Client: The target is the phage gp6-like head-tail connector protein from Eubacteriales.

Target sequence: MTVSLEEVKLYLRVDSNEEDELITSFIFTIEELCEGVLRRPLTEFAIVPETIKQAILYGVGCLYEQREIADIKAILVFLKSVLFSYRQEEW

Starting nanobody sequence: QVQLVESGGGLVQAGGSLRLSCAASGYTDSLEAMGWFRQAPGKEREGVAAMSVSGRYTLYADSVKGRFTISRDKGKNTVYLQMDSLKPEDTATYYCAAVEVTYSGETFIHWGQGTQVTVSS

Backbone model:
């Protein structure tokens, strides 16, 4: 994981461990979305740019507050646009 | 039927400030996010700033981070973009966008008509 569970819990202002599995699943989901937008794995970055980390935190925040009604397409609207400059060109 | 009405664009000198506003209205389903895009002539429309439905989570493009601030009016469906330290490269038509998820689970992106921002050197 590019962001830790502890970082995400601090961002969400969550103090308990009861939702750890749920929040972890949100992190994986958003990281996977970001890799699709970037067209490369996050592990290719020696140091992940702060903007990419903030995009991951934003996406997890949206999933956390919307839960069952969260729509990945809605989250992608802004992620694609903000991460465009980090996207790998394809050959 | 979400409708978006933008205002606040204009002509400003480099280094100046503008505040855009976007009022959302409608009789159906909750919005999930609101934000701003911009498009300069000959370029693709690009995202500038986004805000989650609660207003708690925000995201900015690198080119505007630290200069632009998205905010909302408590108790109204109005979202603002405060644009400070404006540069000529910020010249574009700015569009408000709102993402709606209907009761049936369909996703719609609603666009405002756009407001022109021109930054002179």
């Amino acid at each position: 994981m590019t962001v830790s569970l502890e970082e995400v819990k601090l961002y969400l202002r969550v103090d308990s461990n009861e939702e750890d599995e749920l929040i972890t699943s949100f992190i994986f989901t958003i990281e996977e979305l970001c890799e699709g937008v970037l067209r490369r794995p996050l592990t290719e970055f020696a140091i992940v740019p702060e903007t990419i980390k903030q995009a991951i935190l934003y996406g997890v925040g949206c999933l956390y507050e919307q839960r069952e009604i969260a729509d990945i397409k809605a989250i992608l609207v802004f992620l694609k646009s903000v991460l465009f400059s980090y996207r790998q060109e394809e050959w | 039927q979400v409708q978006l009405v933008e205002s606040g664009g204009g002509l400003v000198q480099a280094g100046g400030s503008l505040r855009l506003s976007c009022a959302a209205s409608g009789y159906t389903d909750s919005l999930e996010a609101m934000g701003w895009f911009r498009q300069a002539p000959g370029k693709e429309r690009e995202g500038v700033a986004a805000m989650s439905v609660s207003g708690r989570y925000t995201l900015y493009a690198d080119s505007v981070k630290g200069r632009f601030t998205i905010s909302r009016d408590k108790g109204k469906n109005t979202v603002y973009l405060q644009m400070d330290s404006l540069k000529p490269e910020d010249t574009a038509t700015y569009y408000c966008a709102a993402v709606e998820v209907t009761y049936s689970g369909e996703t719609f992106i609603h666009w405002g008509q756009g407001t022109q921002v021109t930054v002179s050197s």

Consultant: Every structure and change in binding described here is predicted by computation, not measured.

Client: What does S to N at position 54 do, in the binder's CDR2, numbering straight along each chain?

Consultant: The modelled interaction gets weaker. S54 hydrogen-bonds to the target's E65, whereas the variant has no reliable pose. The longer amide may fit that spot less well than a short hydroxyl.

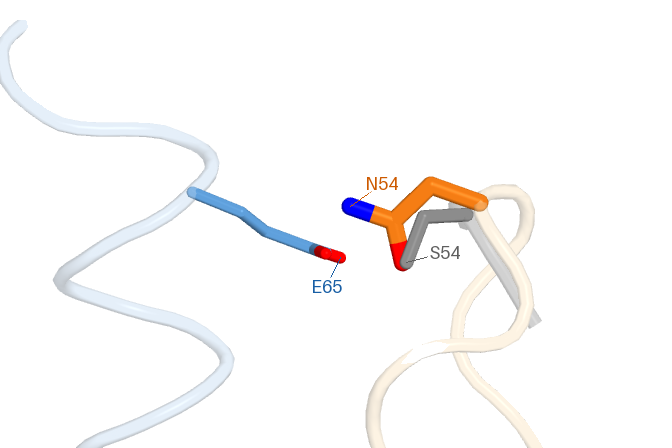
Position 54, S to N, overlaid on the earlier pose near E65, with the old side chain gray, the new orange and target residues blue. Each close-up shows one of several predicted models, with close polar atoms joined by dashes; the text follows the consensus of the predictions, so the two can differ.

Client: And L to I at position 59, also in CDR2?

Consultant: That weakens the modelled interaction. L59 lies against the target's Q54, A55, Y58 and V82. Isoleucine's placement is uncertain, but branching nearer the backbone may spoil the fit.

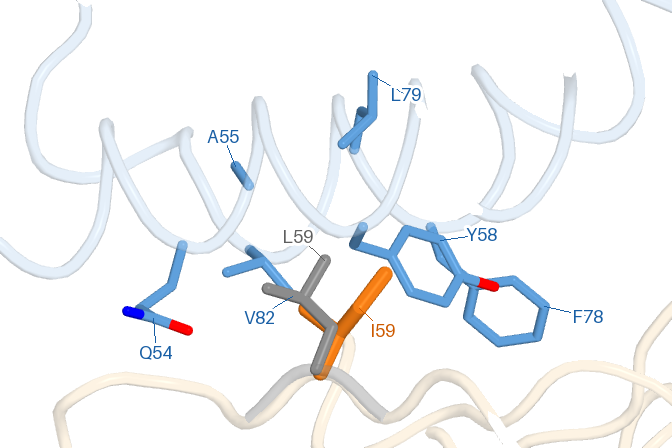
Position 59, L to I, overlaid on the earlier pose near target A55, Y58 and V82.

Client: What about Y to L at position 57 in that loop?

Consultant: The modelled interaction weakens, and the pose becomes uncertain. The binder's Y57 rests on target Y11, L12, Y58, G61 and E65, a patch that leucine probably cannot cover as a flat ring does.

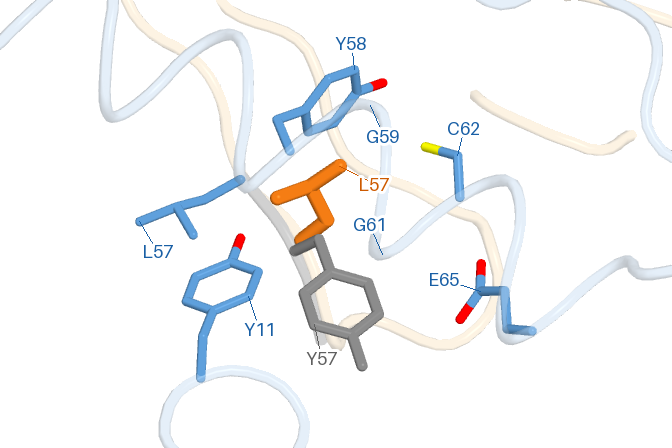
Position 57, Y to L, overlaid on the earlier pose near target Y11, Y58 and G61.

Client: How does A to Y at position 50, in CDR2, fare?

Consultant: It gives a weaker modelled interaction, with no dependable pose. A50 sits against the target's Y58 and F78, which may leave no room for another ring.

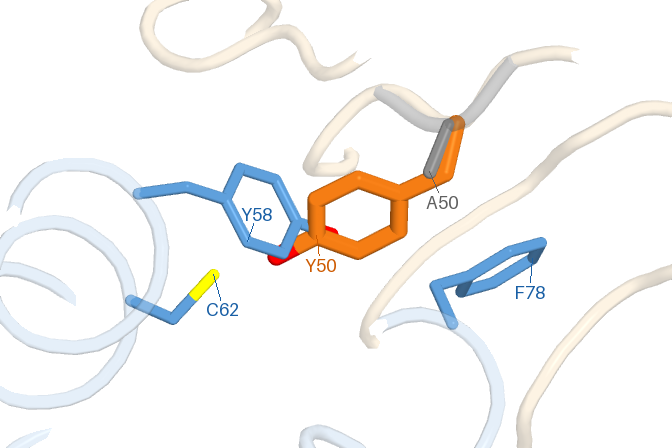
Position 50, A to Y, overlaid on the earlier pose near target Y58 and F78.

Client: And V to Y at position 53, nearby?

Consultant: The modelled interaction gets weaker. V53 only grazes target E65 and Q66, and the variant's pose is unresolved, so contacts do not explain the loss.

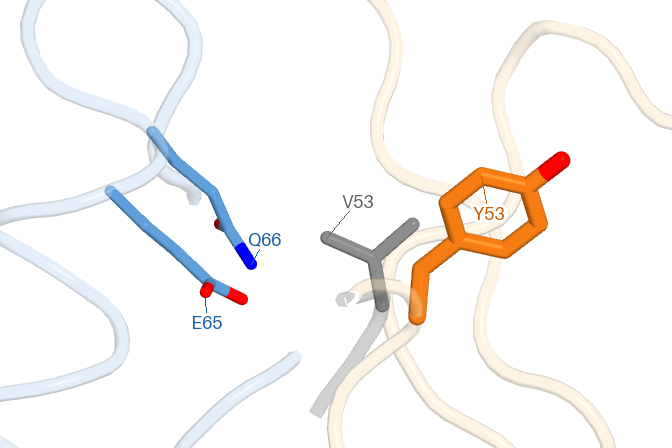
Position 53, V to Y, overlaid on the earlier pose near target E65 and Q66.

Client: What happens with Y to F at position 57?

Consultant: The modelled interaction gets stronger, making this the current lead. F57 keeps tyrosine's target partners, although the binder's framework G47 loses a backbone hydrogen bond to target S81. Taken with the leucine result, this suggests the ring matters, while the hydroxyl may be costly to bury.

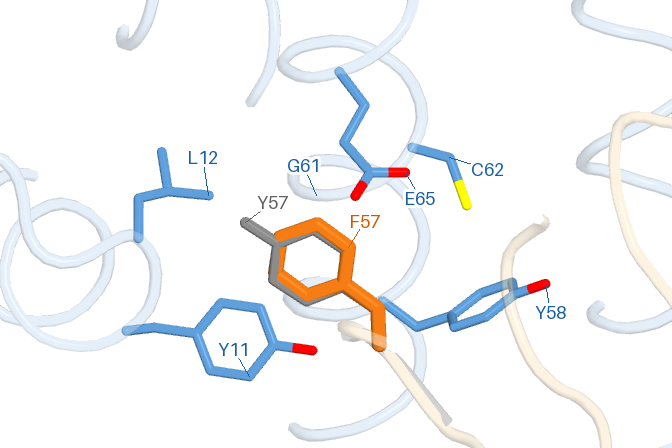
Position 57, Y to F, beside target Y11, L12, Y58, G61 and E65.

Client: The next round combines E to G at position 32 in CDR1, S to R at position 52 in CDR2, and V to R at position 99 in CDR3. What follows?

Consultant: A much weaker modelled interaction, without a trustworthy pose. In the current lead, E32 and S52 only brush the target, while V99 meets its A74, V77 and F78. A charge could be unwelcome on that hydrophobic patch, but no replacement can be singled out.

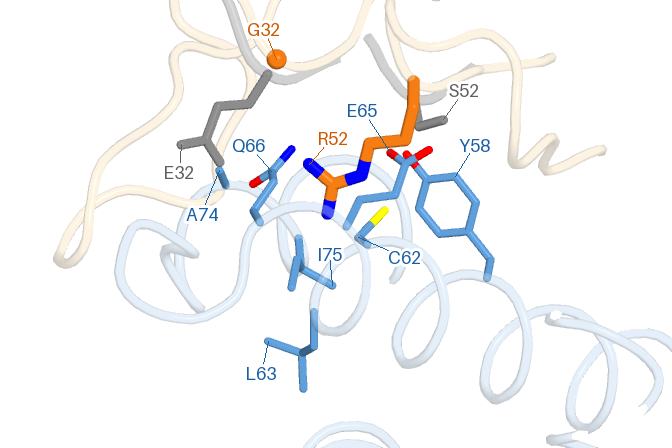
Positions 52, S to R, and 32, E to G, overlaid on the earlier pose near target Y58, E65 and Q66.

Client: And S to V at position 52 alone?

Consultant: The modelled interaction weakens sharply, leaving the pose in doubt. S52 lies lightly against target Y58, C62 and E65, and hydrogen-bonds to E65 in the starting design. The site seems to need something small and polar.

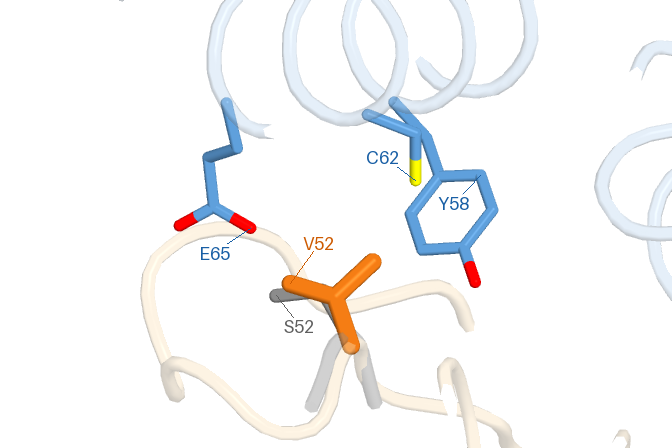
Position 52, S to V, overlaid on the earlier pose near target Y58, C62 and E65.

Client: What about R to W at position 56, in CDR2?

Consultant: It makes the modelled interaction far weaker. R56 hydrogen-bonds to the backbone of target L12. Tryptophan has no convincing pose, and its rigid ring probably cannot copy arginine's flexible reach.

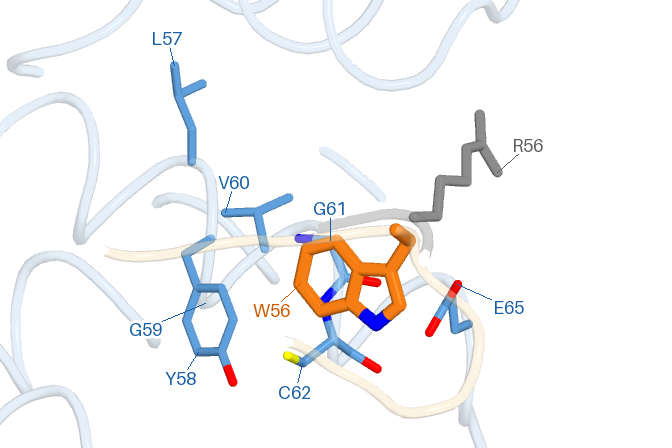
Position 56, R to W, overlaid on the earlier pose near target Y58, G61 and E65.

Client: And E to R at position 32?

Consultant: The modelled interaction becomes much stronger, and this is now the current lead. E32 only skims target Q66, I69, D71 and A74. R32 hydrogen-bonds to Q66 and the backbone of I69, and leans on I69. The binder's L59 also picks up target F78 and L79. Arginine's long reach and hydrogen-bond donors plausibly help, as may removing a negative charge near D71.

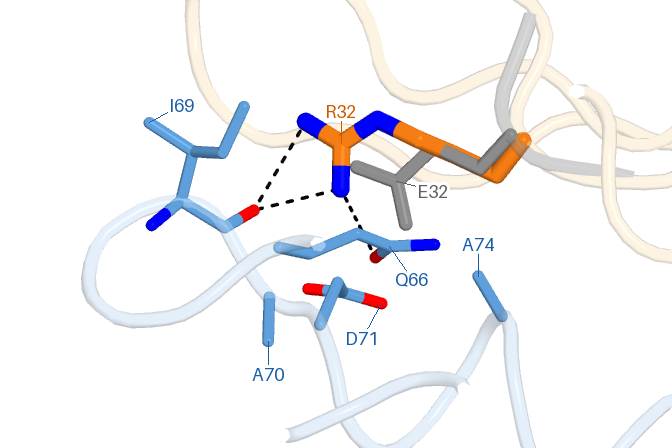
Position 32, E to R, beside target Q66, I69, D71 and A74.

Client: What comes of A to S at position 33 in CDR1, with V to I at position 99 and T to V at position 107 in CDR3?

Consultant: Together they strengthen the modelled interaction and become the current lead. S33 has less contact with target F78 than alanine does. I99 retains target A74, V77 and F78, while V107 stays on K73 and A74 but gives up threonine's hydrogen bond to D71.

The binder's R32 now bonds to Q66 through backbone and rests on Q66 and A74, while its F37 loses target S81 and its L59 loses F78. Better hydrophobic coverage by CDR3 may help, but the credit belongs to the combination.

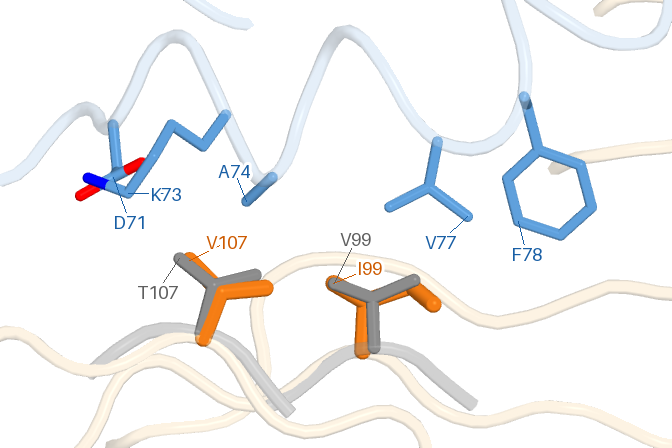
Positions 99, V to I, and 107, T to V, beside target K73, A74, V77 and F78.

Client: How about V to G at position 53?

Consultant: The modelled interaction gets weaker. V53 hardly reaches target E65, whereas G53 and neighboring S54 gain backbone hydrogen bonds to it. However, the binder's R32 loses its bonds to Q66 and I69 and its contact with A74. Since tyrosine also loses ground here, valine may help position the loops.

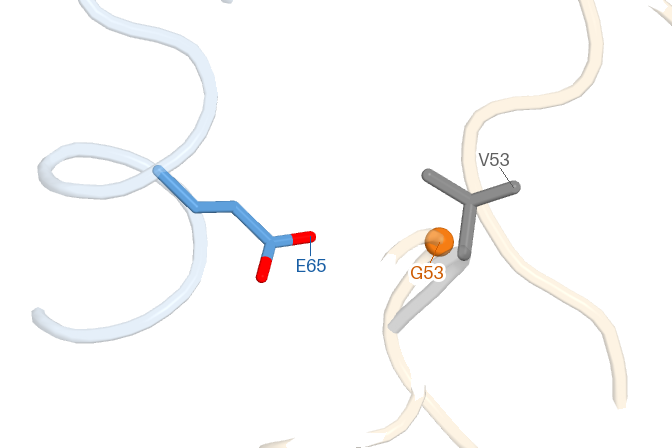
Position 53, V to G, beside target E65.

Client: What about S to I at position 52, L to V at position 59 and, in CDR3, V to G at position 101?

Consultant: The modelled interaction is much weaker. S52, bonded to target E65 again in the current lead, gives way to nonpolar contact with C62, E65 and Q66. V59 keeps Y58 and V82 but misses Q54 and A55, G101 nearly leaves D71, and the binder's A50 loses Y58. The changes at 52 and 59 echo earlier losses, though their shares are unknown.

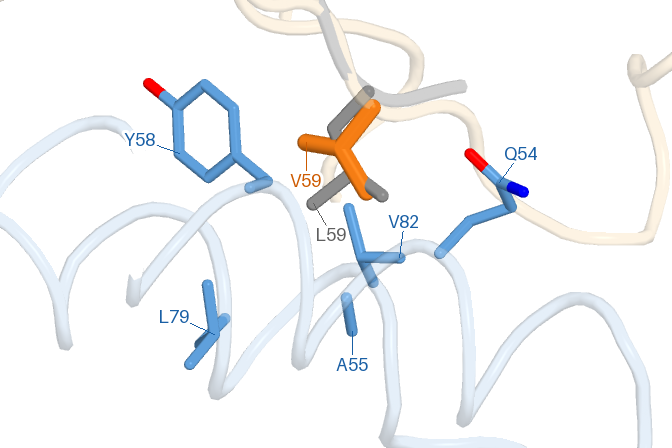
Position 59, L to V, beside target Q54, A55, Y58 and V82.

Client: And A to P at position 50, R to L at position 56 and V to I at position 101?

Consultant: These greatly weaken the modelled interaction. P50 still meets target Y58 and F78, but L56 loses the bond to L12 and only grazes R13. I101 adds A74 to its D71 contact, the binder's V107 loses A74, and its G105 gains a backbone bond to K73. The missing arginine bond or backbone strain from proline could be responsible.

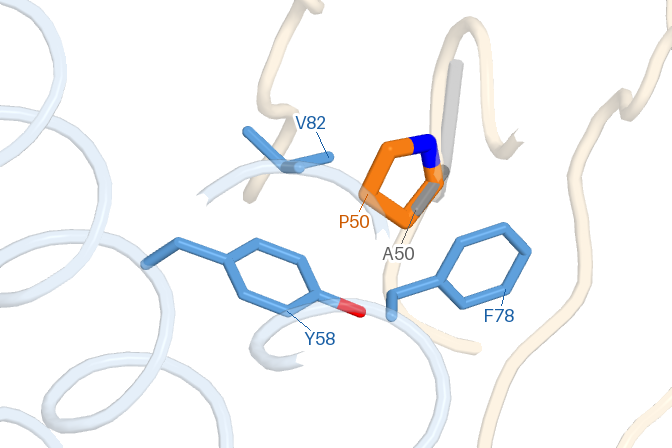
Position 50, A to P, beside target Y58, F78 and V82.

Client: What do R to K at position 32, S to D at position 52 and L to Q at position 59 do?

Consultant: The modelled interaction gets far weaker, with no reliable pose. Lysine may not reproduce R32's contacts around target Q66 and I69, aspartate may repel E65, and glutamine brings polarity to leucine's largely hydrophobic site. This round cannot separate those possibilities.

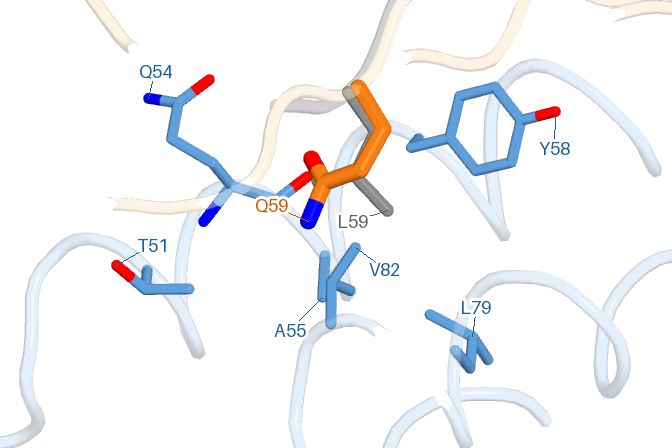
Position 59, L to Q, beside target Q54, A55, Y58 and V82.

Client: And G to R at position 35 in CDR1, V to I at position 53 and V to L at position 107?

Consultant: The result is a much weaker modelled interaction and an uncertain pose. G35 lightly touches target F78, V53 skims E65, and V107 sits on K73 and A74. Each side chain grows, so crowding is plausible but unproven.

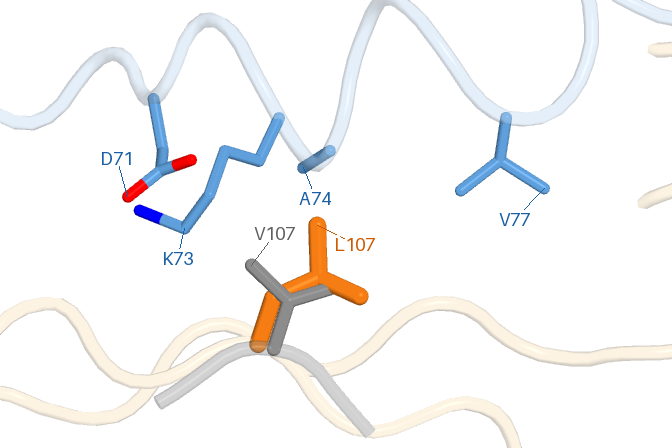
Position 107, V to L, overlaid on the earlier pose near target K73 and A74.

Client: Which design comes out best overall?

Consultant: The one carrying R32, S33, F57, I99 and V107. Its modelled interaction is much stronger than the starting design's, and its interface is confidently predicted.

Final sequence: QVQLVESGGGLVQAGGSLRLSCAASGYTDSLRSMGWFRQAPGKEREGVAAMSVSGRFTLYADSVKGRFTISRDKGKNTVYLQMDSLKPEDTATYYCAAIEVTYSGEVFIHWGQGTQVTVSS

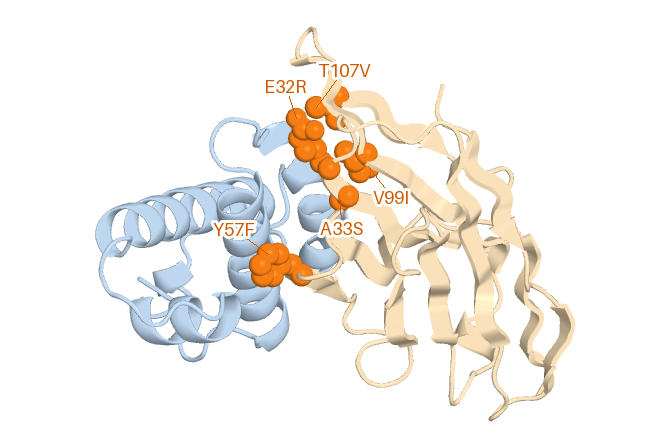
The final complex, with the target pale blue, the binder pale orange and side chains that differ from the start as orange spheres.

Client: So what does this target want from a binder?

Consultant: The predictions favor hydrophobic coverage of its helices, edged with hydrogen bonds. In CDR2, that means phenylalanine at 57 against target Y11, L12, Y58 and G61, leucine at 59 against A55, Y58 and V82, and small alanine at 50 beside Y58 and F78. In CDR3, I99, V101, V107 and I109 cover the target from D71 to F78, though their individual contributions are unresolved.

For hydrogen bonds, they favor arginine at 32 toward target Q66 and I69, arginine at 56 toward the backbone of L12, and serines at 52 and 54 toward E65. The final model also retains framework bonds, untested here, from G47 to target S81, D62 to T51 and Y86, and K65 to T51.

They disfavor extra bulk at 50, 52 and 54, losing the ring at 57, and replacing V53, R56 or L59, even when a replacement looks conservative or adds a local hydrogen bond.